Designing a nanobody against obscurin

The target is a segment of human obscurin, a giant protein of striated muscle. The binding site combines strand residues with neighboring loops, and the binder is a 122-residue nanobody.

Target sequence: GSSGSSGPVRFQEALKDLEVLEGGAATLRCVLSSVAAPVKWCYGNNVLRPGDKYSLRQEGAMLELVVRNLRPQDSGRYSCSFGDQTTSATLTVTALPSGPSSG

Starting nanobody: EVQLQASGGGLVQAGGSLRLSCAASGSPGLLLETAWYRQSPGKERELVAKSNDLGTYYADSVKGRFTISNDAAKNTVDLQMNSLKPEDTAVYYCNAEFLVLRGGTWEIESVWGQGTQVTVSS

The predicted pose of the binder on its target:
Amino acid sequence: GSSGSSGPVRFQEALKDLEVLEGGAATLRCVLSSVAAPVKWCYGNNVLRPGDKYSLRQEGAMLELVVRNLRPQDSGRYSCSFGDQTTSATLTVTALPSGPSSG
Amino acid sequence: EVQLQASGGGLVQAGGSLRLSCAASGSPGLLLETAWYRQSPGKERELVAKSNDLGTYYADSVKGRFTISNDAAKNTVDLQMNSLKPEDTAVYYCNAEFLVLRGGTWEIESVWGQGTQVTVSS
Repeated sequence: GSSGSSGPVRFQEALKDLEVLEGGAATLRCVLSSVAAPVKWCYGNNVLRPGDKYSLRQEGAMLELVVRNLRPQDSGRYSCSFGDQTTSATLTVTALPSGPSSG
Repeated sequence: EVQLQASGGGLVQAGGSLRLSCAASGSPGLLLETAWYRQSPGKERELVAKSNDLGTYYADSVKGRFTISNDAAKNTVDLQMNSLKPEDTAVYYCNAEFLVLRGGTWEIESVWGQGTQVTVSS
């Protein structure tokens, strides 16, 4: 087996891009190689705050961000960081189709 | 339990400087935001300076004279006050918000320090 090496904490499962329709919720999930905290979730360059719109969960090494009440404006790049390690993914929220034009 | 302790107030002549410091104790989580407020006699408490991921914000009355900073490693937030004027006389309060993990969910905890008196004489 490998000798003498234990690596630093890394993202064992990276965030994956998601495409969802407006109105519901989206869950972005990643997994660290071992239990570690604290972690930081961002939308673009802004640190996400838990509340009615966002839930930040951590169960051991599994990390989840839930984005609620989805609107097309929620589309963008979301990231999760621990130390100097970062994983990111694009959330795409598609508006519902407009109805047919009248007359 | 996180607590904040403010220090650095005192009596100073107009044109002088003071540095206020606010130290966190206990088991703080991830720091999200720091702020200084002040309350002058007969007036409501007002925001003086705030720092978060969007940047640093100052009330117009102190812009260019006051500087907020923090040291996340020491969990302190400081307010450097230069070119002090008598209208800066007030009790100054620090406030901070932290993310803490409770039962598998990260939550915001807002904490206030005790006030420290700043008096600027002409």

Residues are numbered sequentially along each chain, not by an antibody scheme. All structures and outcomes here are computed predictions, unverified by measurement. Each candidate makes one swap in the current lead, initially the starting nanobody, and is compared with that lead.

Suppose G29R is introduced into the binder's CDR1 loop, where Gly29 has no lasting target contact. What happens to binding? It is predicted to improve, and this candidate becomes the current lead. Arg29 only grazes the target's Pro38, so contacts do not explain the gain.

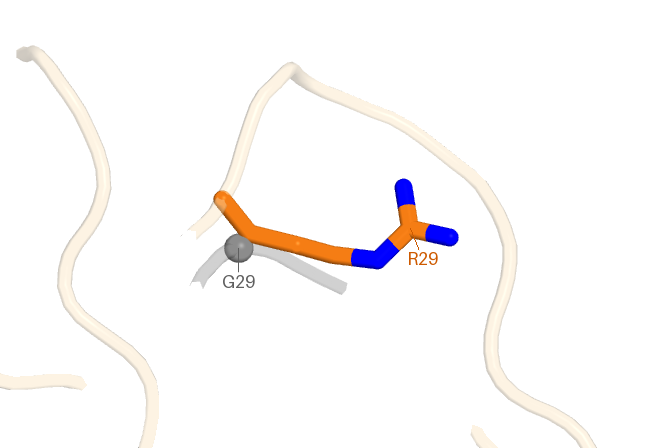
The G29R swap has no target residue near enough to draw; close-ups show old side chains in gray, new ones in orange and target residues in blue. Here and below, any dashes link polar atoms that lie close in one sampled model; a bond that most other predictions lack is treated as absent in the text.

The binder's Leu32, also in CDR1, rests against the target's Arg49. Does L32A represent an improvement? No, predicted binding falls sharply. Ala32 has no stable contact, the binder's Leu30 leaves the target's Lys40, and the binder's Asp53 loses its hydrogen bond to the target's Val47 backbone. Leucine's bulk probably helps seat this whole region.

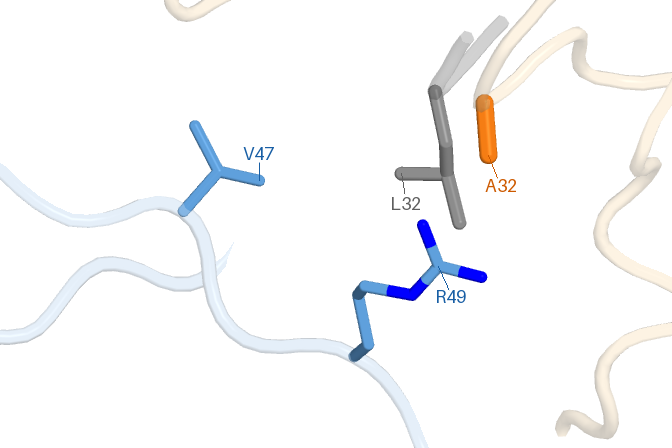
L32A, with the target's Val47 and Arg49.

The binder's Leu30 lies against the target's Pro38 and Lys40. Does L30G do anything to binding? Yes, it is expected to weaken it. Gly30 only brushes Pro38, and the binder's Asp53 lets go of the target's Val47. Glycine likely gives up useful nonpolar contact and loosens the loop.

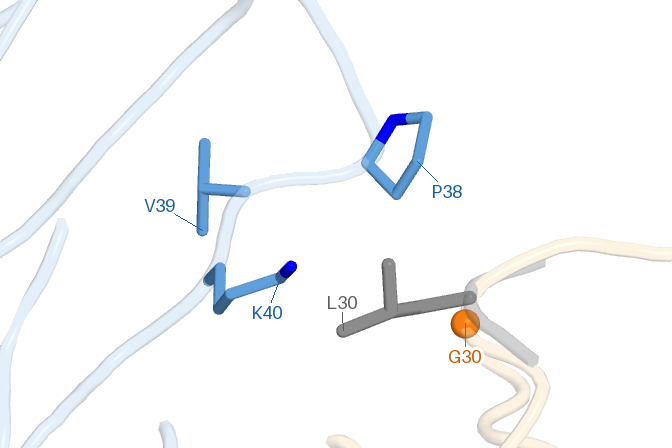
L30G, with the target's Pro38, Val39 and Lys40.

In CDR3, the binder's Trp106 covers the target's Ala37, Pro38, Leu56 and Gln58, hydrogen-bonding to Gln58 and, backbone to backbone, to Leu56. What happens with W106V? Modelled binding improves, giving a new current lead. Val106 keeps the backbone bond and packing with Leu56, while the binder's Pro28 and Leu101 gain contact with Ala37 and its Leu99 reaches Pro38. Valine suits strand-like backbones, and removing the large ring may let these residues settle closer.

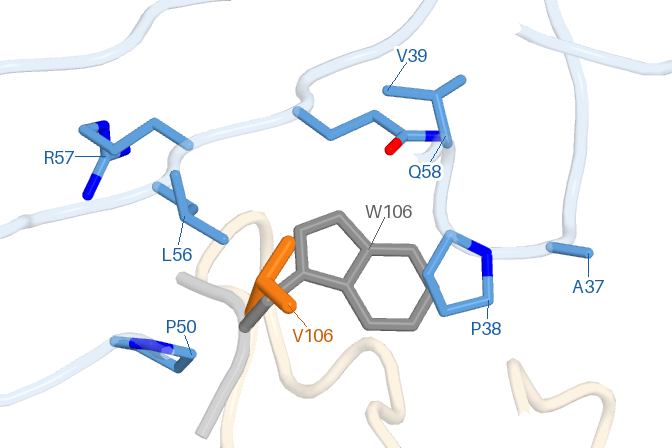
W106V, with target residues including Ala37, Pro38, Leu56 and Gln58.

The binder's Leu101, in CDR3, nestles against the target's Ala36, Ala37, Pro38 and Gln58. Is L101W an improvement? No, it is a large predicted regression. Trp101 keeps those partners, adds the target's Val35 and hydrogen-bonds to the Gln58 backbone, while the binder's Leu99 reaches the target's Leu56. These extra contacts do not explain the loss, though the ring may be too bulky to sit comfortably.

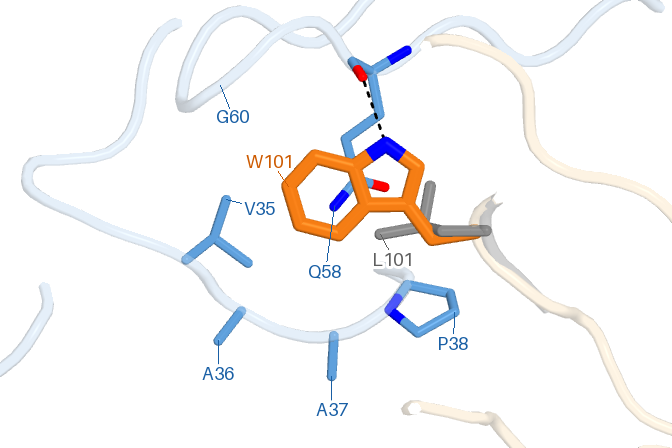
L101W, with target residues including Val35, Ala36, Ala37, Pro38 and Gln58.

Does L101F, replacing that same leucine against the target's Ala36 to Pro38 loop and Gln58, affect binding? Yes, it greatly weakens it in the prediction. The complex cannot be modelled reliably enough to describe Phe101's contacts. Together with tryptophan, this suggests aromatic rings fit poorly here.

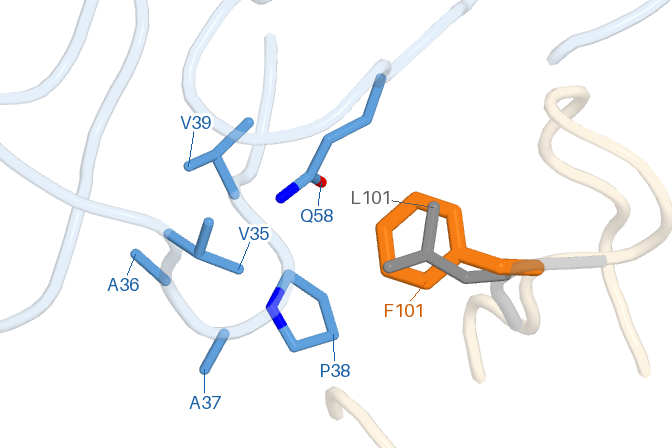
L101F, with target residues including Ala36, Ala37, Pro38 and Gln58.

The binder's Gly104, in CDR3, shares a backbone hydrogen bond with the target's Gln58. What would G104A do? Predicted binding hardly changes, so the current lead stays. Ala104 retains the bond and touches the target's Glu59, suggesting the backbone matters more than the side chain.

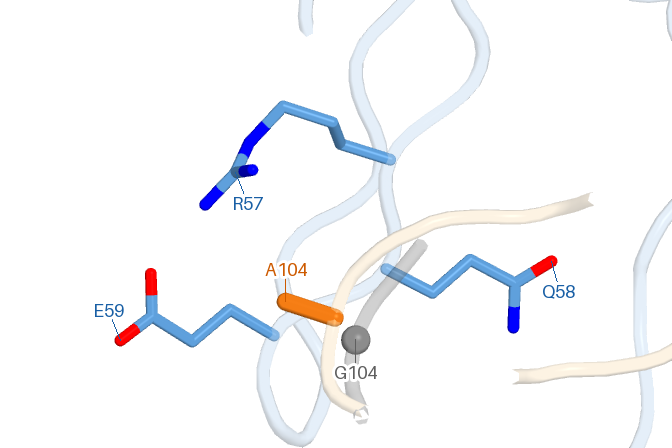
G104A, with the target's Arg57, Gln58 and Glu59.

In CDR2, the binder's Asp53 leans on the target's Val47 and hydrogen-bonds to its backbone. Is D53S an improvement? No, computed binding is neither better nor worse. Ser53 only skims the target's Asn45 and Val47, so aspartate's bond appears dispensable.

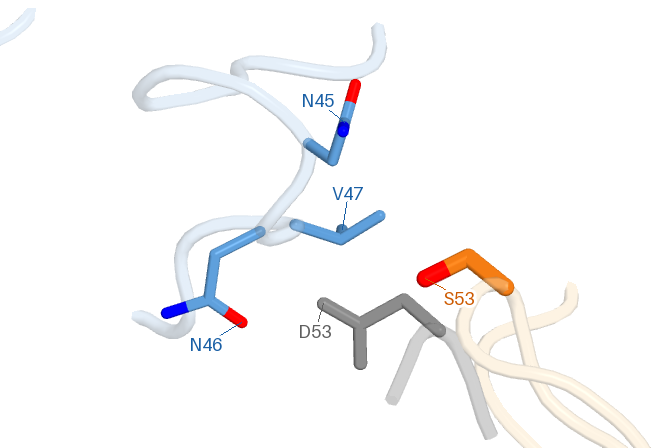
D53S, with the target's Asn45, Asn46 and Val47.

Next door, the binder's Leu54 just grazes the target's Asn46. Does L54I do anything? Not really; it is predicted to be neutral. Ile54 makes the same faint contact, probably too peripheral for branching to matter.

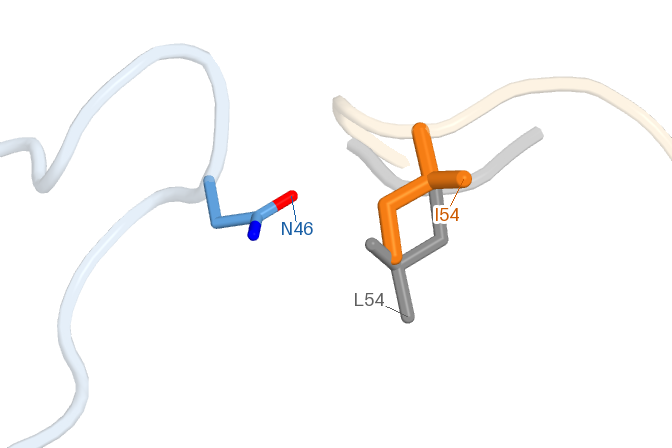
L54I, with the target's Asn46.

The binder's Pro28, in CDR1, sits against the target's Ala36 and Ala37. Suppose P28L is introduced: what follows? Binding is expected to weaken greatly. Leu28 holds only Ala36, and the binder's Leu101 loses the target's Ala37 and Pro38. The binder's Asp53 trades its bond to the target's Val47 for a salt bridge with Lys40, and the binder's Leu30 meets the target's Val39. Such widespread shifts suggest that proline's rigidity organizes the interface.

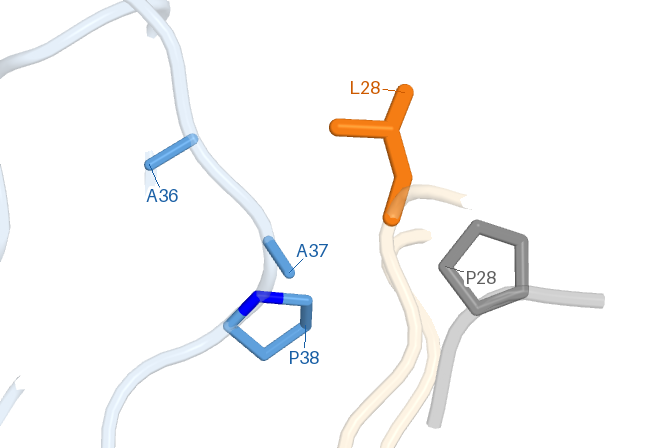
P28L, with the target's Ala36, Ala37 and Pro38.

The binder's Ile108, in CDR3, rests on the target's Arg49 and Pro50. Does I108L improve matters? No, predicted binding is about the same. Leu108 keeps both partners, although the binder's Leu101 loses the target's Ala37. Either nonpolar shape seems adequate.

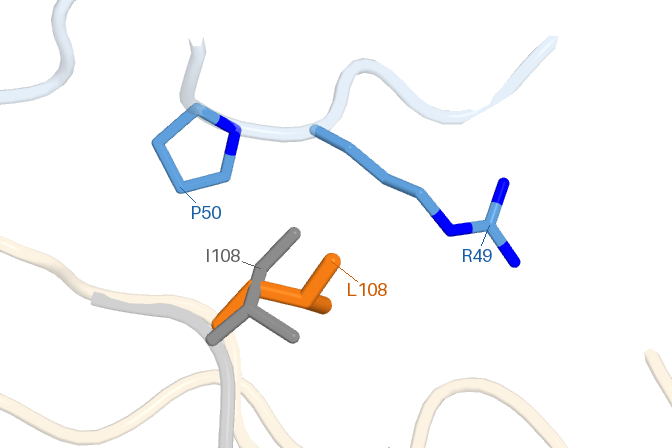
I108L, with the target's Arg49 and Pro50.

Does D53R, replacing the binder's aspartate that bonds to the target's Val47 backbone, change anything? Yes, modelled binding drops steeply. Arg53 lies along the target's Asn45, Asn46 and Val47 and bonds to the Asn45 backbone, but brings positive charge near the target's Lys40. The binder's Leu101 also loses the target's Ala37. Since serine is tolerated, repulsion or bulk is a likelier cause than losing aspartate.

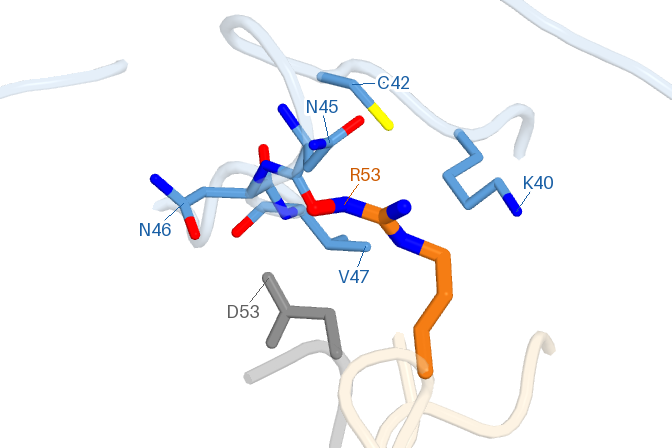
D53R, with target residues including Lys40, Asn45, Asn46 and Val47.

What if G104P replaces the binder's glycine that pairs with the target's Gln58 backbone? Little change is predicted. Pro104 preserves the bond and adds contact with the target's Arg57 and Glu59. Proline has no backbone NH, so the bond presumably uses the carbonyl that glycine and alanine also offer.

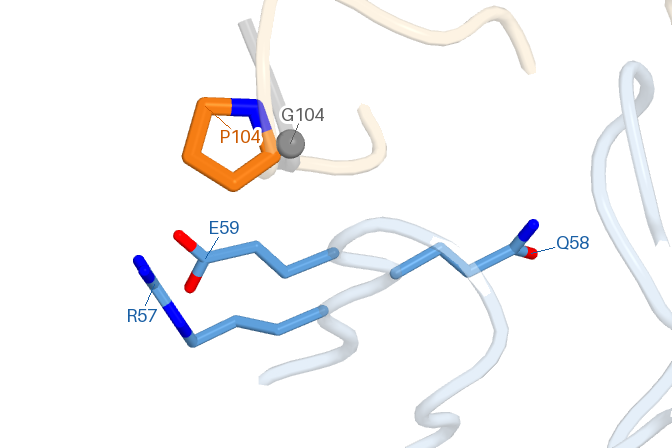
G104P, with the target's Arg57, Gln58 and Glu59.

The binder's Leu101 still touches the target's Ala36, Ala37, Pro38 and Gln58. Is L101I an improvement? Yes, the prediction improves, and this candidate becomes the current lead. Ile101 contacts only Pro38 and Gln58, but the binder's Leu30 gains contact with Pro38 and its Val106 with the target's Arg57. Branching nearer the backbone may let the surrounding loops fit better.

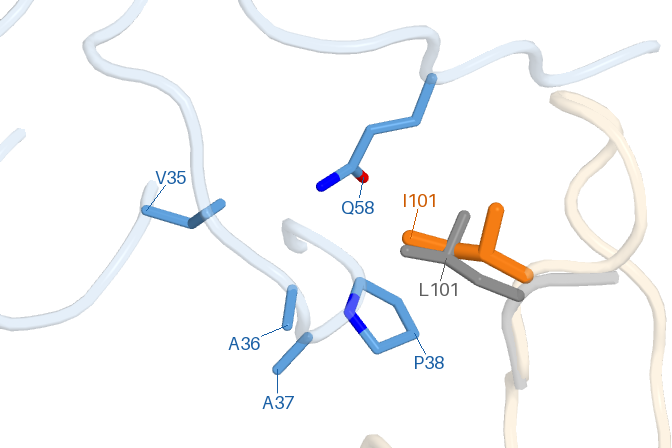
L101I, with target residues including Ala36, Ala37, Pro38 and Gln58.

In this new lead, the binder's Ile108 still rests on the target's Arg49 and Pro50. Does I108L do anything now? Not really; it is again neutral in the model. Leu108 touches both only lightly this time, suggesting that a snug fit here is not critical.

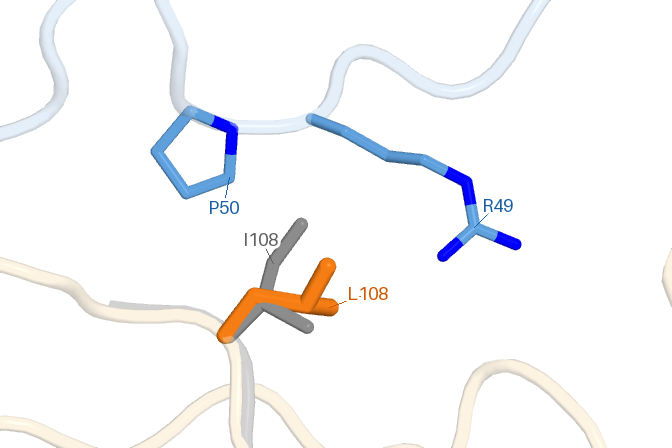
I108L in the Ile101 background, with the target's Arg49 and Pro50.

Suppose L54K replaces the binder's leucine that brushes the target's Asn46. What happens? Expected binding stays much the same. Lys54 hydrogen-bonds to Asn46, but a bond at the rim may offer little over bonding to water.

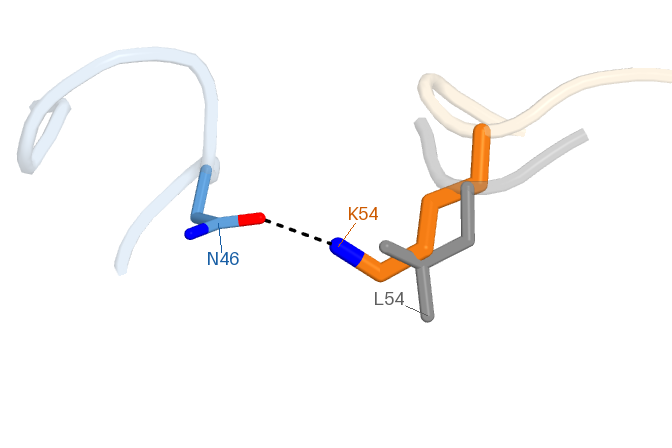
L54K, with the target's Asn46.

The binder's Leu99, in CDR3, spans the target's Pro38 and Pro50. Is L99T an improvement? No, predicted binding is far worse. Thr99 keeps no lasting contact, and the binder's Pro28 loses the target's Ala36. Threonine is probably too short and polar to bridge the proline rings.

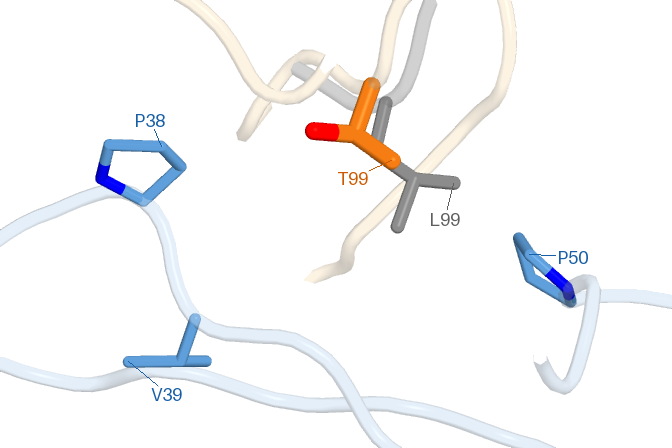
L99T, with the target's Pro38, Val39 and Pro50.

The binder's Ile101 sits against the target's Pro38 and Gln58. Does I101V affect binding? Yes, it is predicted to weaken it. Val101 has the same partners but one carbon fewer, so it may fill the space less completely.

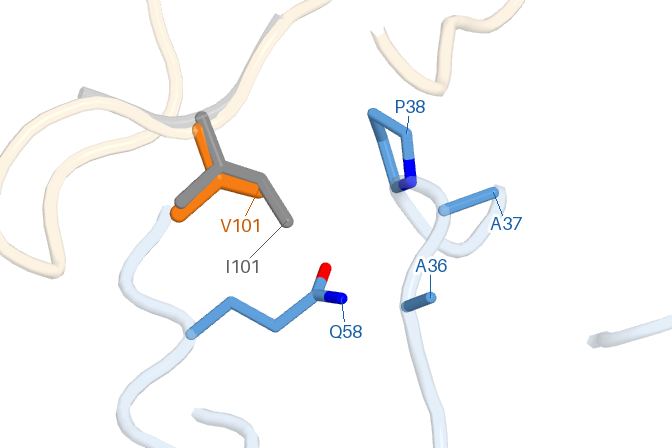
I101V, with the target's Ala36, Ala37, Pro38 and Gln58.

The best design carries G29R, W106V and L101I. It is predicted to bind far better than the starting nanobody, with moderate confidence in the modelled interface.

Final nanobody: EVQLQASGGGLVQAGGSLRLSCAASGSPRLLLETAWYRQSPGKERELVAKSNDLGTYYADSVKGRFTISNDAAKNTVDLQMNSLKPEDTAVYYCNAEFLVIRGGTVEIESVWGQGTQVTVSS

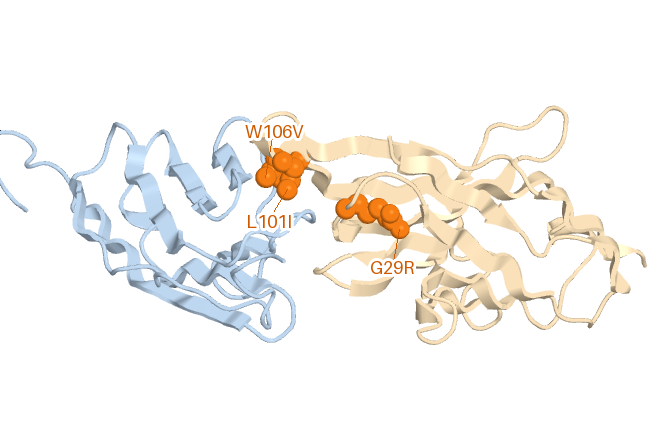
The whole final complex, with the target in pale blue, the binder in pale orange and the changed side chains as orange spheres.

The predictions favor well-fitted nonpolar side chains around the target's Ala36 to Pro38 loop, Lys40, Arg49 and Pro50. On the binder, that means rigid Pro28, leucines at 30, 32 and 99, and isoleucine at 101. Arg29 is favored too, for unclear reasons.

Along the target's Leu56 to Gln58 strand, the models favor backbone pairing through binder positions 104 and 106, with compact valine preferred to tryptophan at 106. The binder's Glu97 forms a salt bridge with the target's Arg49, and its Thr105 hydrogen-bonds to the target's Arg57, though neither is varied here.

Binder positions 54, 104 and 108 tolerate the swaps tried, and 53 accepts serine. The predictions argue against aromatics or valine at 101, arginine at 53 near the target's Lys40, leucine at 28, and shortening the leucines at 30, 32 and 99. Fit appears to matter more to this target than added contacts.